The surface this antibody Fv covers on thioredoxin centers on the tryptophan-bearing loop that leads into the CGPC motif. It spreads onto the following helix on one side, and on the other across a pair of acidic residues to a short helix and a nonpolar patch.

Target sequence: MIRKCLSCGAKNRVPPDRLHQGPTCGQCKASLGPLDHPVALAHERGFDEFVRGASLPVLVDFWAPWCGPCRIVGPELEKLAKKHAGKLVVAKLNTEDVPAVARRFQISSIPTMVLFRAGKEAQRLSGAMPANAIEAELGL

Starting antibody: VH: EVQLVQSGAEVKKPGASVKVSCKASGYDFFSGSIHWVRQAPGQGLEWIGGIALLFNVTIYRRKFQGRVTMTADTSTSTVYMELSSLRSEDTAVYYCARRRSSRFDYWGQGTLVTVSS VL: DVQVTQSPSSLSASVGDRVTITCRSSQSLNDYYFGTGLSWYLHKPGKAPQLLIYEASNRASGVPDRFSGSGSGTDFTLTISSLQPEDFATYYCMQTYYLPITFGQGTKVEIK

Structure prediction before any mutation:
């Protein structure tokens, strides 16, 4: 994935299998820090590469533009991404943009959050709820 | 190449119904949603509603609720909009458009519906 | 309903002029999922509307670089840096963050 350095603005490629490491900017050597905000997964190949390659658990939020409850859960997932930076990656997938992945995982309602460990589905949770409820239900 | 092709112009009497088709091609039919927008003579654009195809969800603007029905035929990749109890103020050009994310990126050519008084 | 209000309602300009159209929303259009739920369309008589700008500032494919968009929250601008004869049209902003989806009233741009 591409990470922008906050010190110098350079773009850096960080492979998913190094997410647990402390990546540094190739230009200025400043820390890029852990990933602390949700990552957008915009197509099926990118979803597969990211989820299979990630060295951390990945929580994927399946959502759609017409989904009112998705707007409630989104800010809560931003909180989780920040709180669990370096231990968990939060991602989001618009089911209208990537219906093939939604079909493959049999997403029948939204929002649905699916926790992946080592590239495989470990748990899933449907419905909007606060960040602390999501943590409790998924053992985070 | 993405295309949305609509059915031809219609002339209707007050109280009748009209059903306009929108055939989609060149993309995964379940990708995005199809929305309907109209423009009456001398007026701006007005959103009517939309259908999200993956989950078969319809959303209608309140003023059309009860008079509009949107359906899809997945075997022909076609969306239909039916507007009932037609009035003279329903005279307009009706467009279908594909929604992707926050935008309507592809539009049909438009279908003129005339409700004769 | 969230209203989006355009200004001016019409304008006349010469080929080569810089044209600026504004769109103001009654509610913030910042969106966690989409960035900004504001897009701009060009509409000529007898043709379908054409997407110009999405998420306030991104040019759609095939749109000339003389078209640019800016803004966030409630205030948005479409700029045409050097007006061409083919740019006479009515321009609409559209918000998609709130239901119902709403369009601005339109801005008619006439070439002198």
């Amino acid at each position: 994935m591409i990470r922008k350095c906050l010190s110098c603005g350079a773009k850096n490629r960080v492979p998913p299998d190094r997410l647990h490491q402390g990546p540094t900017c190739g230009q200025c050597k400043a820390s890029l820090g852990p990933l602390d905000h949700p990552v957008a997964l915009a197509h099926e190949r990118g979803f597969d590469e990211f989820v299979r390659g990630a060295s951390l658990p990945v929580l994927v939020d399946f959502w759609a533009p017409w989904c009112g409850p998705c707007r409630i859960v989104g800010p809560e997932l931003e909180k989780l991404a920040k709180k669990h930076a370096g231990k968990l990656v939060v991602a989001k997938l618009n089911t209208e943009d990537v219906p093939a992945v939604a079909r493959r995982f049999q997403i029948s309602s939204i929002p649905t959050m699916v926790l992946f460990r080592a590239g495989k589905e470990a748990q899933r949770l449907s419905g909007a709820m606060p960040a602390n409820a999501i943590e409790a239900e998924l053992g985070l | 190449e993405v295309q949305l092709v609509q059915s031809g112009a219609e002339v209707k009497k007050p109280g009748a119904s009209v059903k306009v088709s929108c055939k989609a091609s060149g993309y995964d039919f379940f990708s995005g949603s199809i929305h309907w927008v109209r423009q009456a003579p001398g007026q701006g654009l007005e959103w009517i509603g939309g259908i999200a195809l993956l989950f078969n969800v319809t959303i209608y603007r309140r003023k059309f609720q009860g008079r509009v029905t949107m359906t899809a035929d997945t075997s022909t990749s076609t969306v239909y909009m039916e507007l009932s109890s037609l009035r003279s103020e329903d005279t307009a050009v009706y467009y279908c458009a594909r929604r992707r994310s926050s935008r309507f990126d592809y539009w049909g050519q438009g279908t003129l519906v005339t409700v004769s008084s | 309903d969230v209203q989006v209000t355009q200004s001016p309602s019409s304008l006349s300009a010469s080929v080569g002029d810089r044209v600026t159209i504004t769109c103001r929303s009654s509610q913030s259009l910042n969106d966690y999922y989409f960035g900004t739920g504001l897009s701009w369309y060009l509409h000529k008589p007898g043709k379908a509307p054409q997407l110009l700008i999405y998420e306030a500032s991104n040019r759609a494919s095939g749109v000339p670089d003389r078209f640019s968009g800016s803004g966030s929250g409630t205030d948005f601008t479409l700029t045409i840096s050097s007006l061409q004869p083919e740019d006479f049209a009515t321009y609409y902003c559209m918000q998609t963050y709130y239901l119902p989806i709403t369009f601005g009233q339109g801005t008619k741009v006439e070439i002198k």

All structures and binding effects here are computed estimates that no experiment has checked. Numbering runs sequentially along each chain and follows no antibody scheme. Each variant is made from, and compared with, the best design so far, called the current lead.

The first variant combines heavy-chain F55I and S101N, and the predicted binding verdict is much worse. Heavy-chain F55, in CDR-H2, lies against target W66, I107, S108 and I110, while S101 in CDR-H3 only grazes the target. The variant has no reliably modeled placement, so there are no new contacts to read. Isoleucine may cover that patch less well than a flat ring, but the swaps cannot be separated.

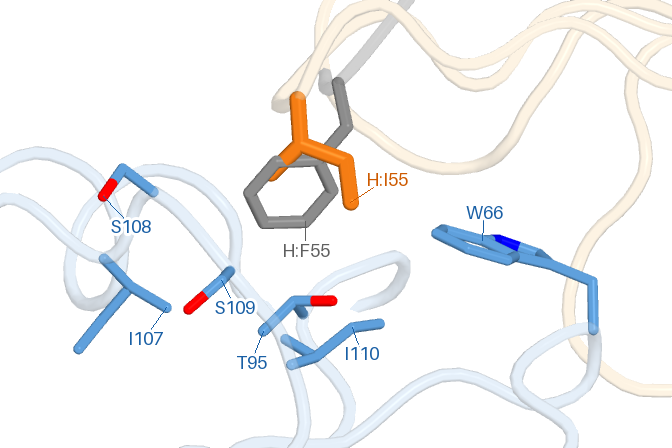
Heavy-chain F55I beside target W66, I107 and I110, with the old side chain gray, the new one orange and target residues blue. Throughout, dashed lines are the polar contacts of just the one model drawn; only those that persist from model to model count as bonds in the text.

Heavy-chain D28N with light-chain F34I is predicted to destabilize the complex. Neutralizing the CDR-H1 aspartate removes its salt bridge to target R103 and leaves an asparagine that just brushes target P99. In CDR-L1, isoleucine keeps the phenylalanine's partners, target W63 and P65. The lost charge pair is the visible cost, though the lost ring could also matter.

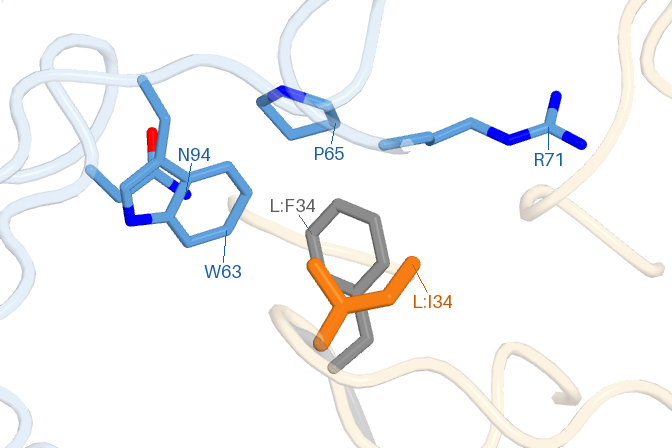
Light-chain F34I near target W63, P65 and R71.

The variant with heavy-chain S102D and light-chain Y97F and L99M outperforms the current lead in predicted binding, and all three swaps carry forward. In CDR-L3, F97 keeps the backbone hydrogen bond to target R71, and M99 just reaches target W66, where leucine had no consistent contact. Heavy-chain residue 102 stays clear of the target, and light-chain Y32 loses its backbone bond to target K92. These contacts do not explain the gain.

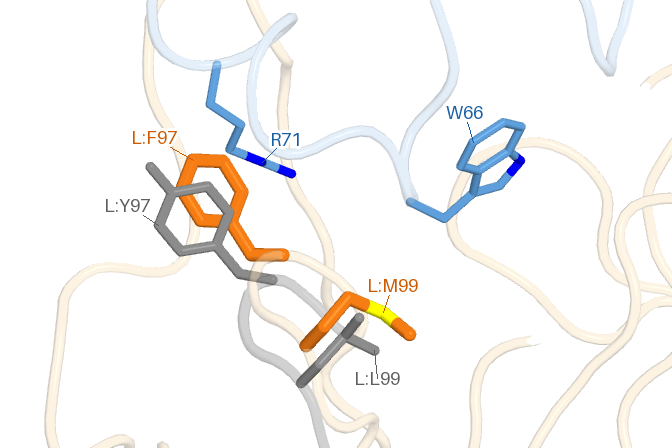
Light-chain Y97F and L99M with target W66 and R71.

Relative to the current lead, heavy-chain F55Q and I59G make the modeled interaction weaker. The phenylalanine spans target W66, T95, I107, S108 and I110, whereas glutamine retains only W66. Glycine gives up the isoleucine's own contact with that tryptophan. Both swaps strip nonpolar surface from CDR-H2, which probably accounts for the loss.

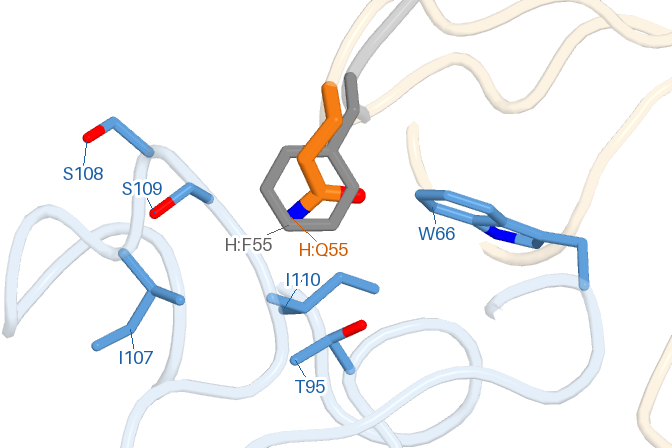
Heavy-chain F55Q with target W66, T95, I107, S108 and I110.

With heavy-chain F55V and light-chain Y32H and F34Y, the complex is expected to form far less readily. In the current lead, light-chain Y32 rests on target H37 and E78, and light-chain F34 on target W63 and R71. The variant's position is too uncertain to say what replaces these contacts. Shrinking heavy-chain F55 is a plausible cause, but it is not isolated.

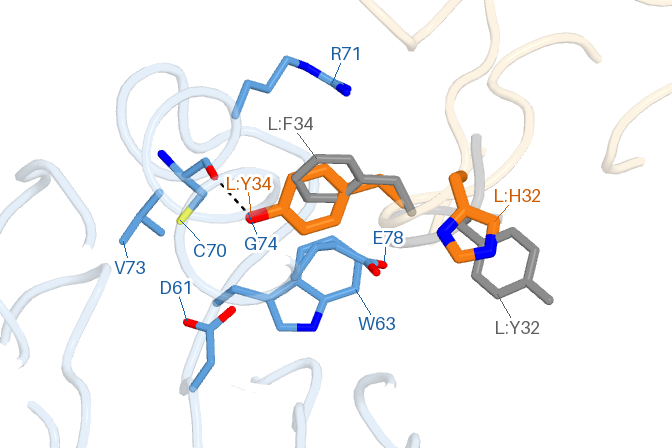
Light-chain F34Y and Y32H near target W63, C70, R71 and E78.

For heavy-chain G32E and F55V, the computed verdict on binding is much worse. Heavy-chain G32 sits close enough to target E96 for a backbone-to-backbone hydrogen bond. A glutamate there could crowd that approach and repel the acidic target residues, while valine lacks the reach of the CDR-H2 ring. Both ideas are conjecture, since no dependable bound structure emerges.

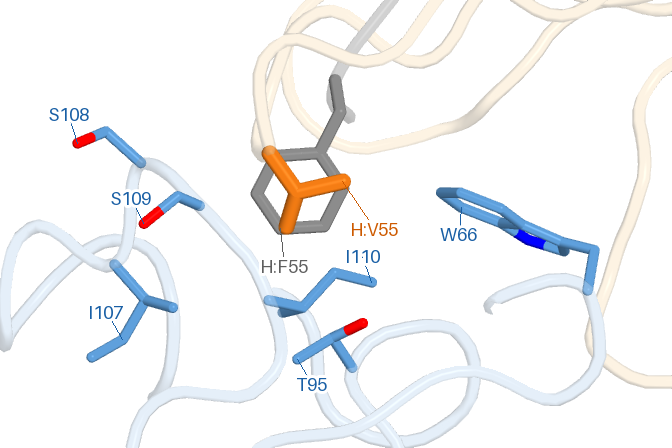
Heavy-chain F55V beside target W66, I107 and I110.

Heavy-chain S31R with light-chain F97Y leaves the predicted stability of the complex about unchanged, so neither is kept. Serine bonds to the backbone of target E96, whereas arginine bonds to the backbone of target D97 and leans on that residue. Both touch target P99. The light-chain tyrosine loses the backbone bond to target R71, so small gains and losses may cancel.

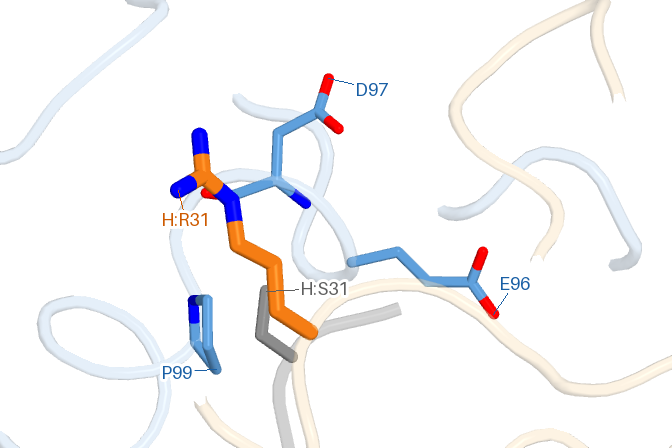
Heavy-chain S31R with target E96, D97 and P99.

The variant carrying heavy-chain A52S and S101N and light-chain F97Y underperforms the current lead in modeled binding. Serine still sits on target W66, asparagine replaces a backbone bond to target D97 with bonds to target N94 and D97, and tyrosine both bonds to and rests against target R71. Locally this looks harmless. Heavy-chain I59 does lose target W66, which may signal poorer packing around the tryptophan, but the contacts offer no firm explanation.

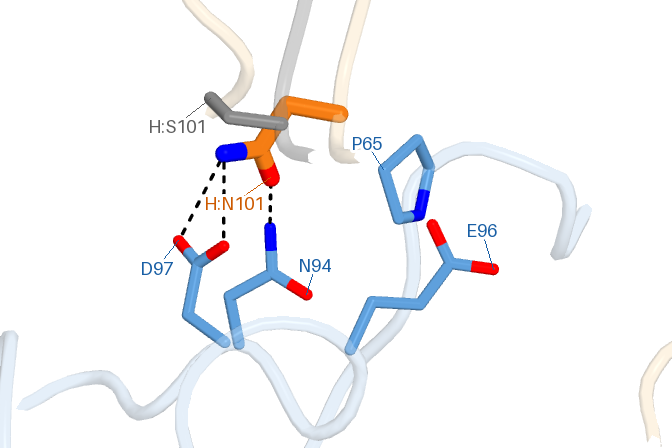
Heavy-chain S101N near target P65, N94, E96 and D97.

Against the current lead, heavy-chain S31G with light-chain Y33I and F34Y makes the predicted interaction far weaker. Light-chain Y33 nestles among target P38, G74, L77, E78 and K92, bonding to D61 through its side chain and K92 through its backbone. Isoleucine reaches only target G74 and P75. Glycine also forfeits the serine's bond to target E96. Light-chain Y34 adds bonds to the backbone of target C70 and R71, apparently too little to compensate. The vacated tyrosine site is the likeliest main cost.

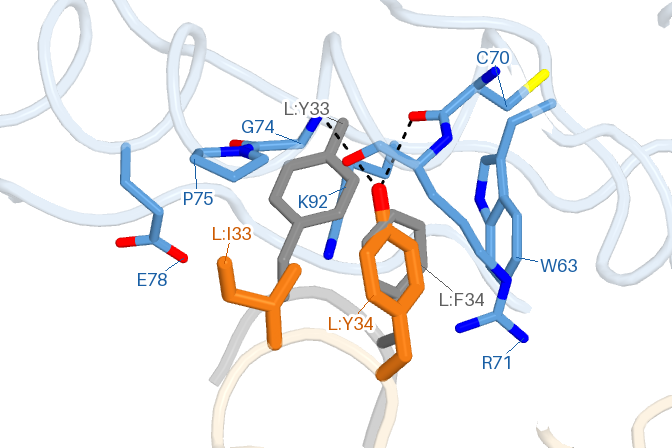
Light-chain Y33I and F34Y with target W63, C70, R71, G74, E78 and K92.

Upon heavy-chain S31Y, S33N and L54T, the complex is predicted to form much less readily. Tyrosine lies on target P99 and R103 but drops the serine's bond to the target E96 backbone. Asparagine preserves a bond to target E96, and threonine abandons the leucine's contact with target P99, only skimming target I107. Despite some new contacts elsewhere, heavy-chain G32 loses its backbone bond and heavy-chain R99 leaves target P65, suggesting that the heavy chain settles into a poorer position.

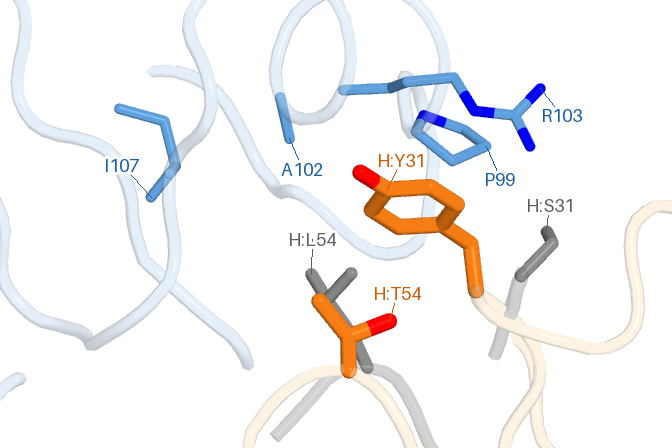
Heavy-chain S31Y and L54T near target P99, A102, R103 and I107, with the old binder laid onto the new pose.

For light-chain Y32S, F34H and T96A, the verdict is improved predicted binding, and this becomes the current lead. Serine exchanges the tyrosine's packing on target H37 and E78 for a hydrogen bond to E78. Histidine keeps a ring against target W63 and R71 and adds a bond to the target C70 backbone. Alanine, like threonine, hardly meets target R71. Nearby, light-chain F97 now packs against that arginine, although heavy-chain R99 brings a like charge close to it. The new CDR-L1 hydrogen bonds plausibly contribute to the gain.

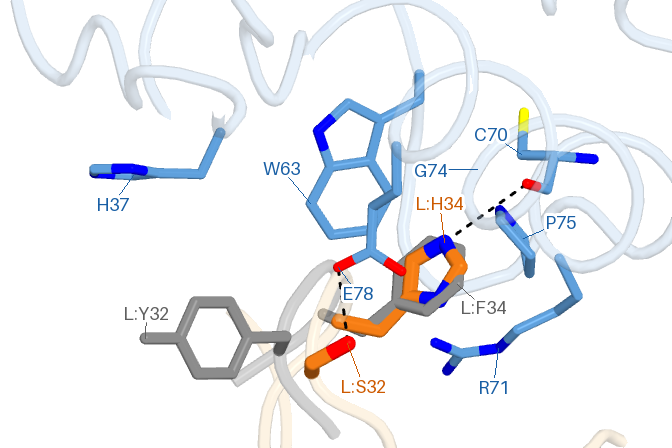
Light-chain F34H and Y32S with target H37, W63, C70, R71 and E78.

Light-chain H34F, A96S and F97Y leave the modeled complex about as stable as before, and the current lead stands. Phenylalanine trades the histidine's hydrogen bond for broader packing on target W63, C70, R71 and G74. Serine remains marginal, and tyrosine touches target R71 without the backbone bond. Heavy-chain S101 gains bonds to target D97 while light-chain M99 loses target W66. The histidine's bond therefore seems replaceable in this setting.

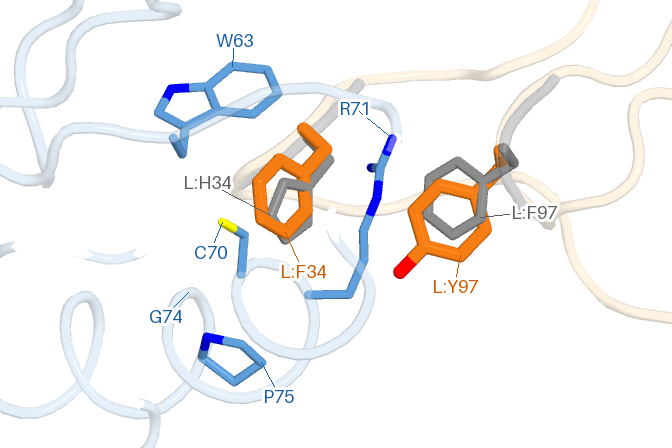
Light-chain H34F and F97Y beside target W63, C70, R71 and G74.

The heavy-chain D28W and S31Y variant parallels the current lead in predicted binding and is not adopted. Tryptophan replaces the salt bridge to target R103 with packing across target P99, A100 and R103. Tyrosine gives up the bond to target E96 and lies on target D97 and P99. Added surface contact apparently offsets the lost polar interactions.

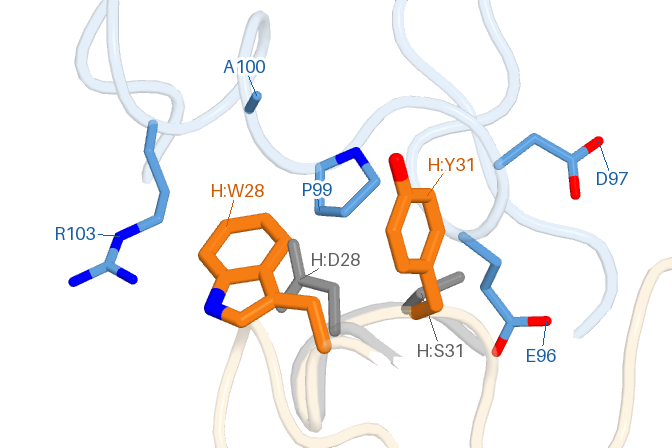
Heavy-chain D28W and S31Y with target D97, P99, A100 and R103.

Relative to the current lead, heavy-chain S31V and S101N make the computed interaction stronger, and both are kept. Valine cannot make the serine's bond to target E96, but offers a nonpolar face to target P99, which heavy-chain F30 now also contacts. Asparagine bonds to target N94, where serine only grazed target P65. Heavy-chain S33 loses its bond to target E96. Since S101N also appears in two poorer variants, its value may depend on the swaps that accompany it.

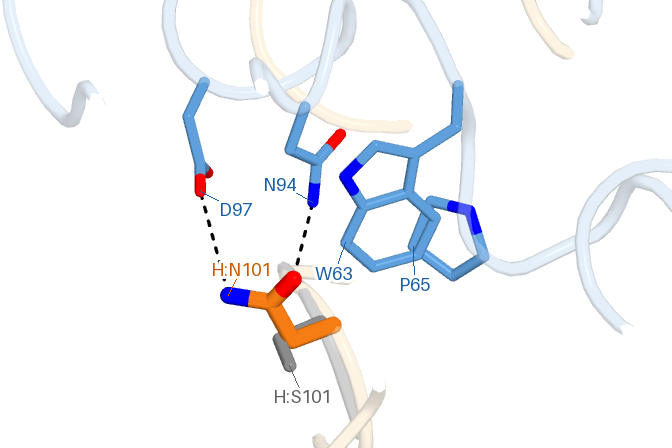
Heavy-chain S101N with target W63, P65, N94 and D97.

With heavy-chain A52S and T58A, the complex is expected to form about as readily, so the current lead stays. Serine keeps the alanine's contact with target W66, and heavy-chain position 58 has no lasting target contact either way. Heavy-chain S33 regains its bond to target E96 while heavy-chain V57 slips off target W66, perhaps an even exchange.

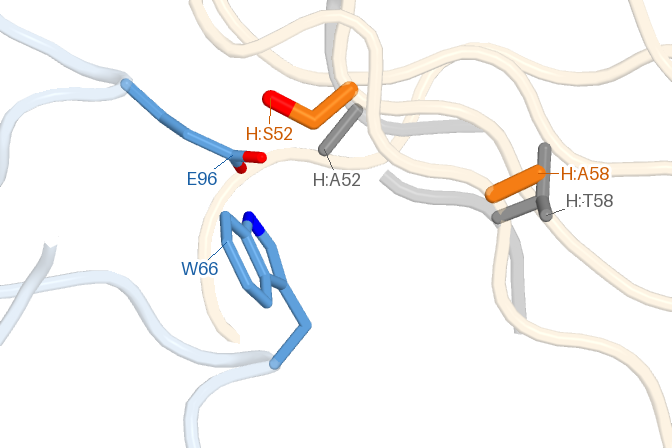
Heavy-chain A52S and T58A with target W66 and E96.

The best design overall carries heavy-chain S31V, S101N and S102D with light-chain Y32S, F34H, T96A, Y97F and L99M. It is predicted to bind far better than the start, with a confidently modeled interface.

Final antibody: VH: EVQLVQSGAEVKKPGASVKVSCKASGYDFFVGSIHWVRQAPGQGLEWIGGIALLFNVTIYRRKFQGRVTMTADTSTSTVYMELSSLRSEDTAVYYCARRRNDRFDYWGQGTLVTVSS VL: DVQVTQSPSSLSASVGDRVTITCRSSQSLNDSYHGTGLSWYLHKPGKAPQLLIYEASNRASGVPDRFSGSGSGTDFTLTISSLQPEDFATYYCMQAFYMPITFGQGTKVEIK

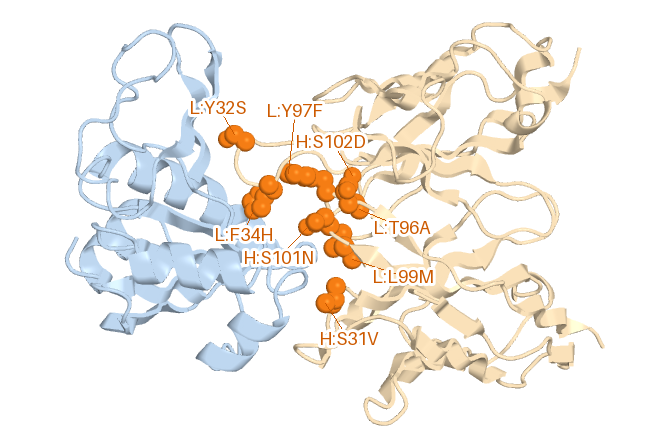
The whole final complex, with the target pale blue, the binder pale orange and side chains that differ from the start as orange spheres.

The predictions favor two aromatic anchors. Heavy-chain F55 covers the target patch from W66 to I107 and I110, with heavy-chain A52, V57 and I59 and light-chain M99 around the tryptophan. Light-chain Y33 fits between target G74, E78 and K92 and bonds to target D61. Every variant replacing either anchor fares worse, although always alongside other swaps.

Around these anchors, the models favor a ring at light-chain 34 against target W63 and R71, and small hydrogen-bonding side chains at light-chain 32 and heavy-chain 101 for target E78 and N94. Target P99 suits nonpolar partners at heavy-chain 31 and 54, while target E96 and D97 are met by the backbone of heavy-chain G32 and the positive charge of heavy-chain R100. Heavy-chain 28 and 31 appear to tolerate quite different side chains when new packing replaces a lost bond. The changes to avoid, on these predictions, are shrinking the anchors, thinning the cover over target W66, and probably putting bulk or negative charge at heavy-chain 32.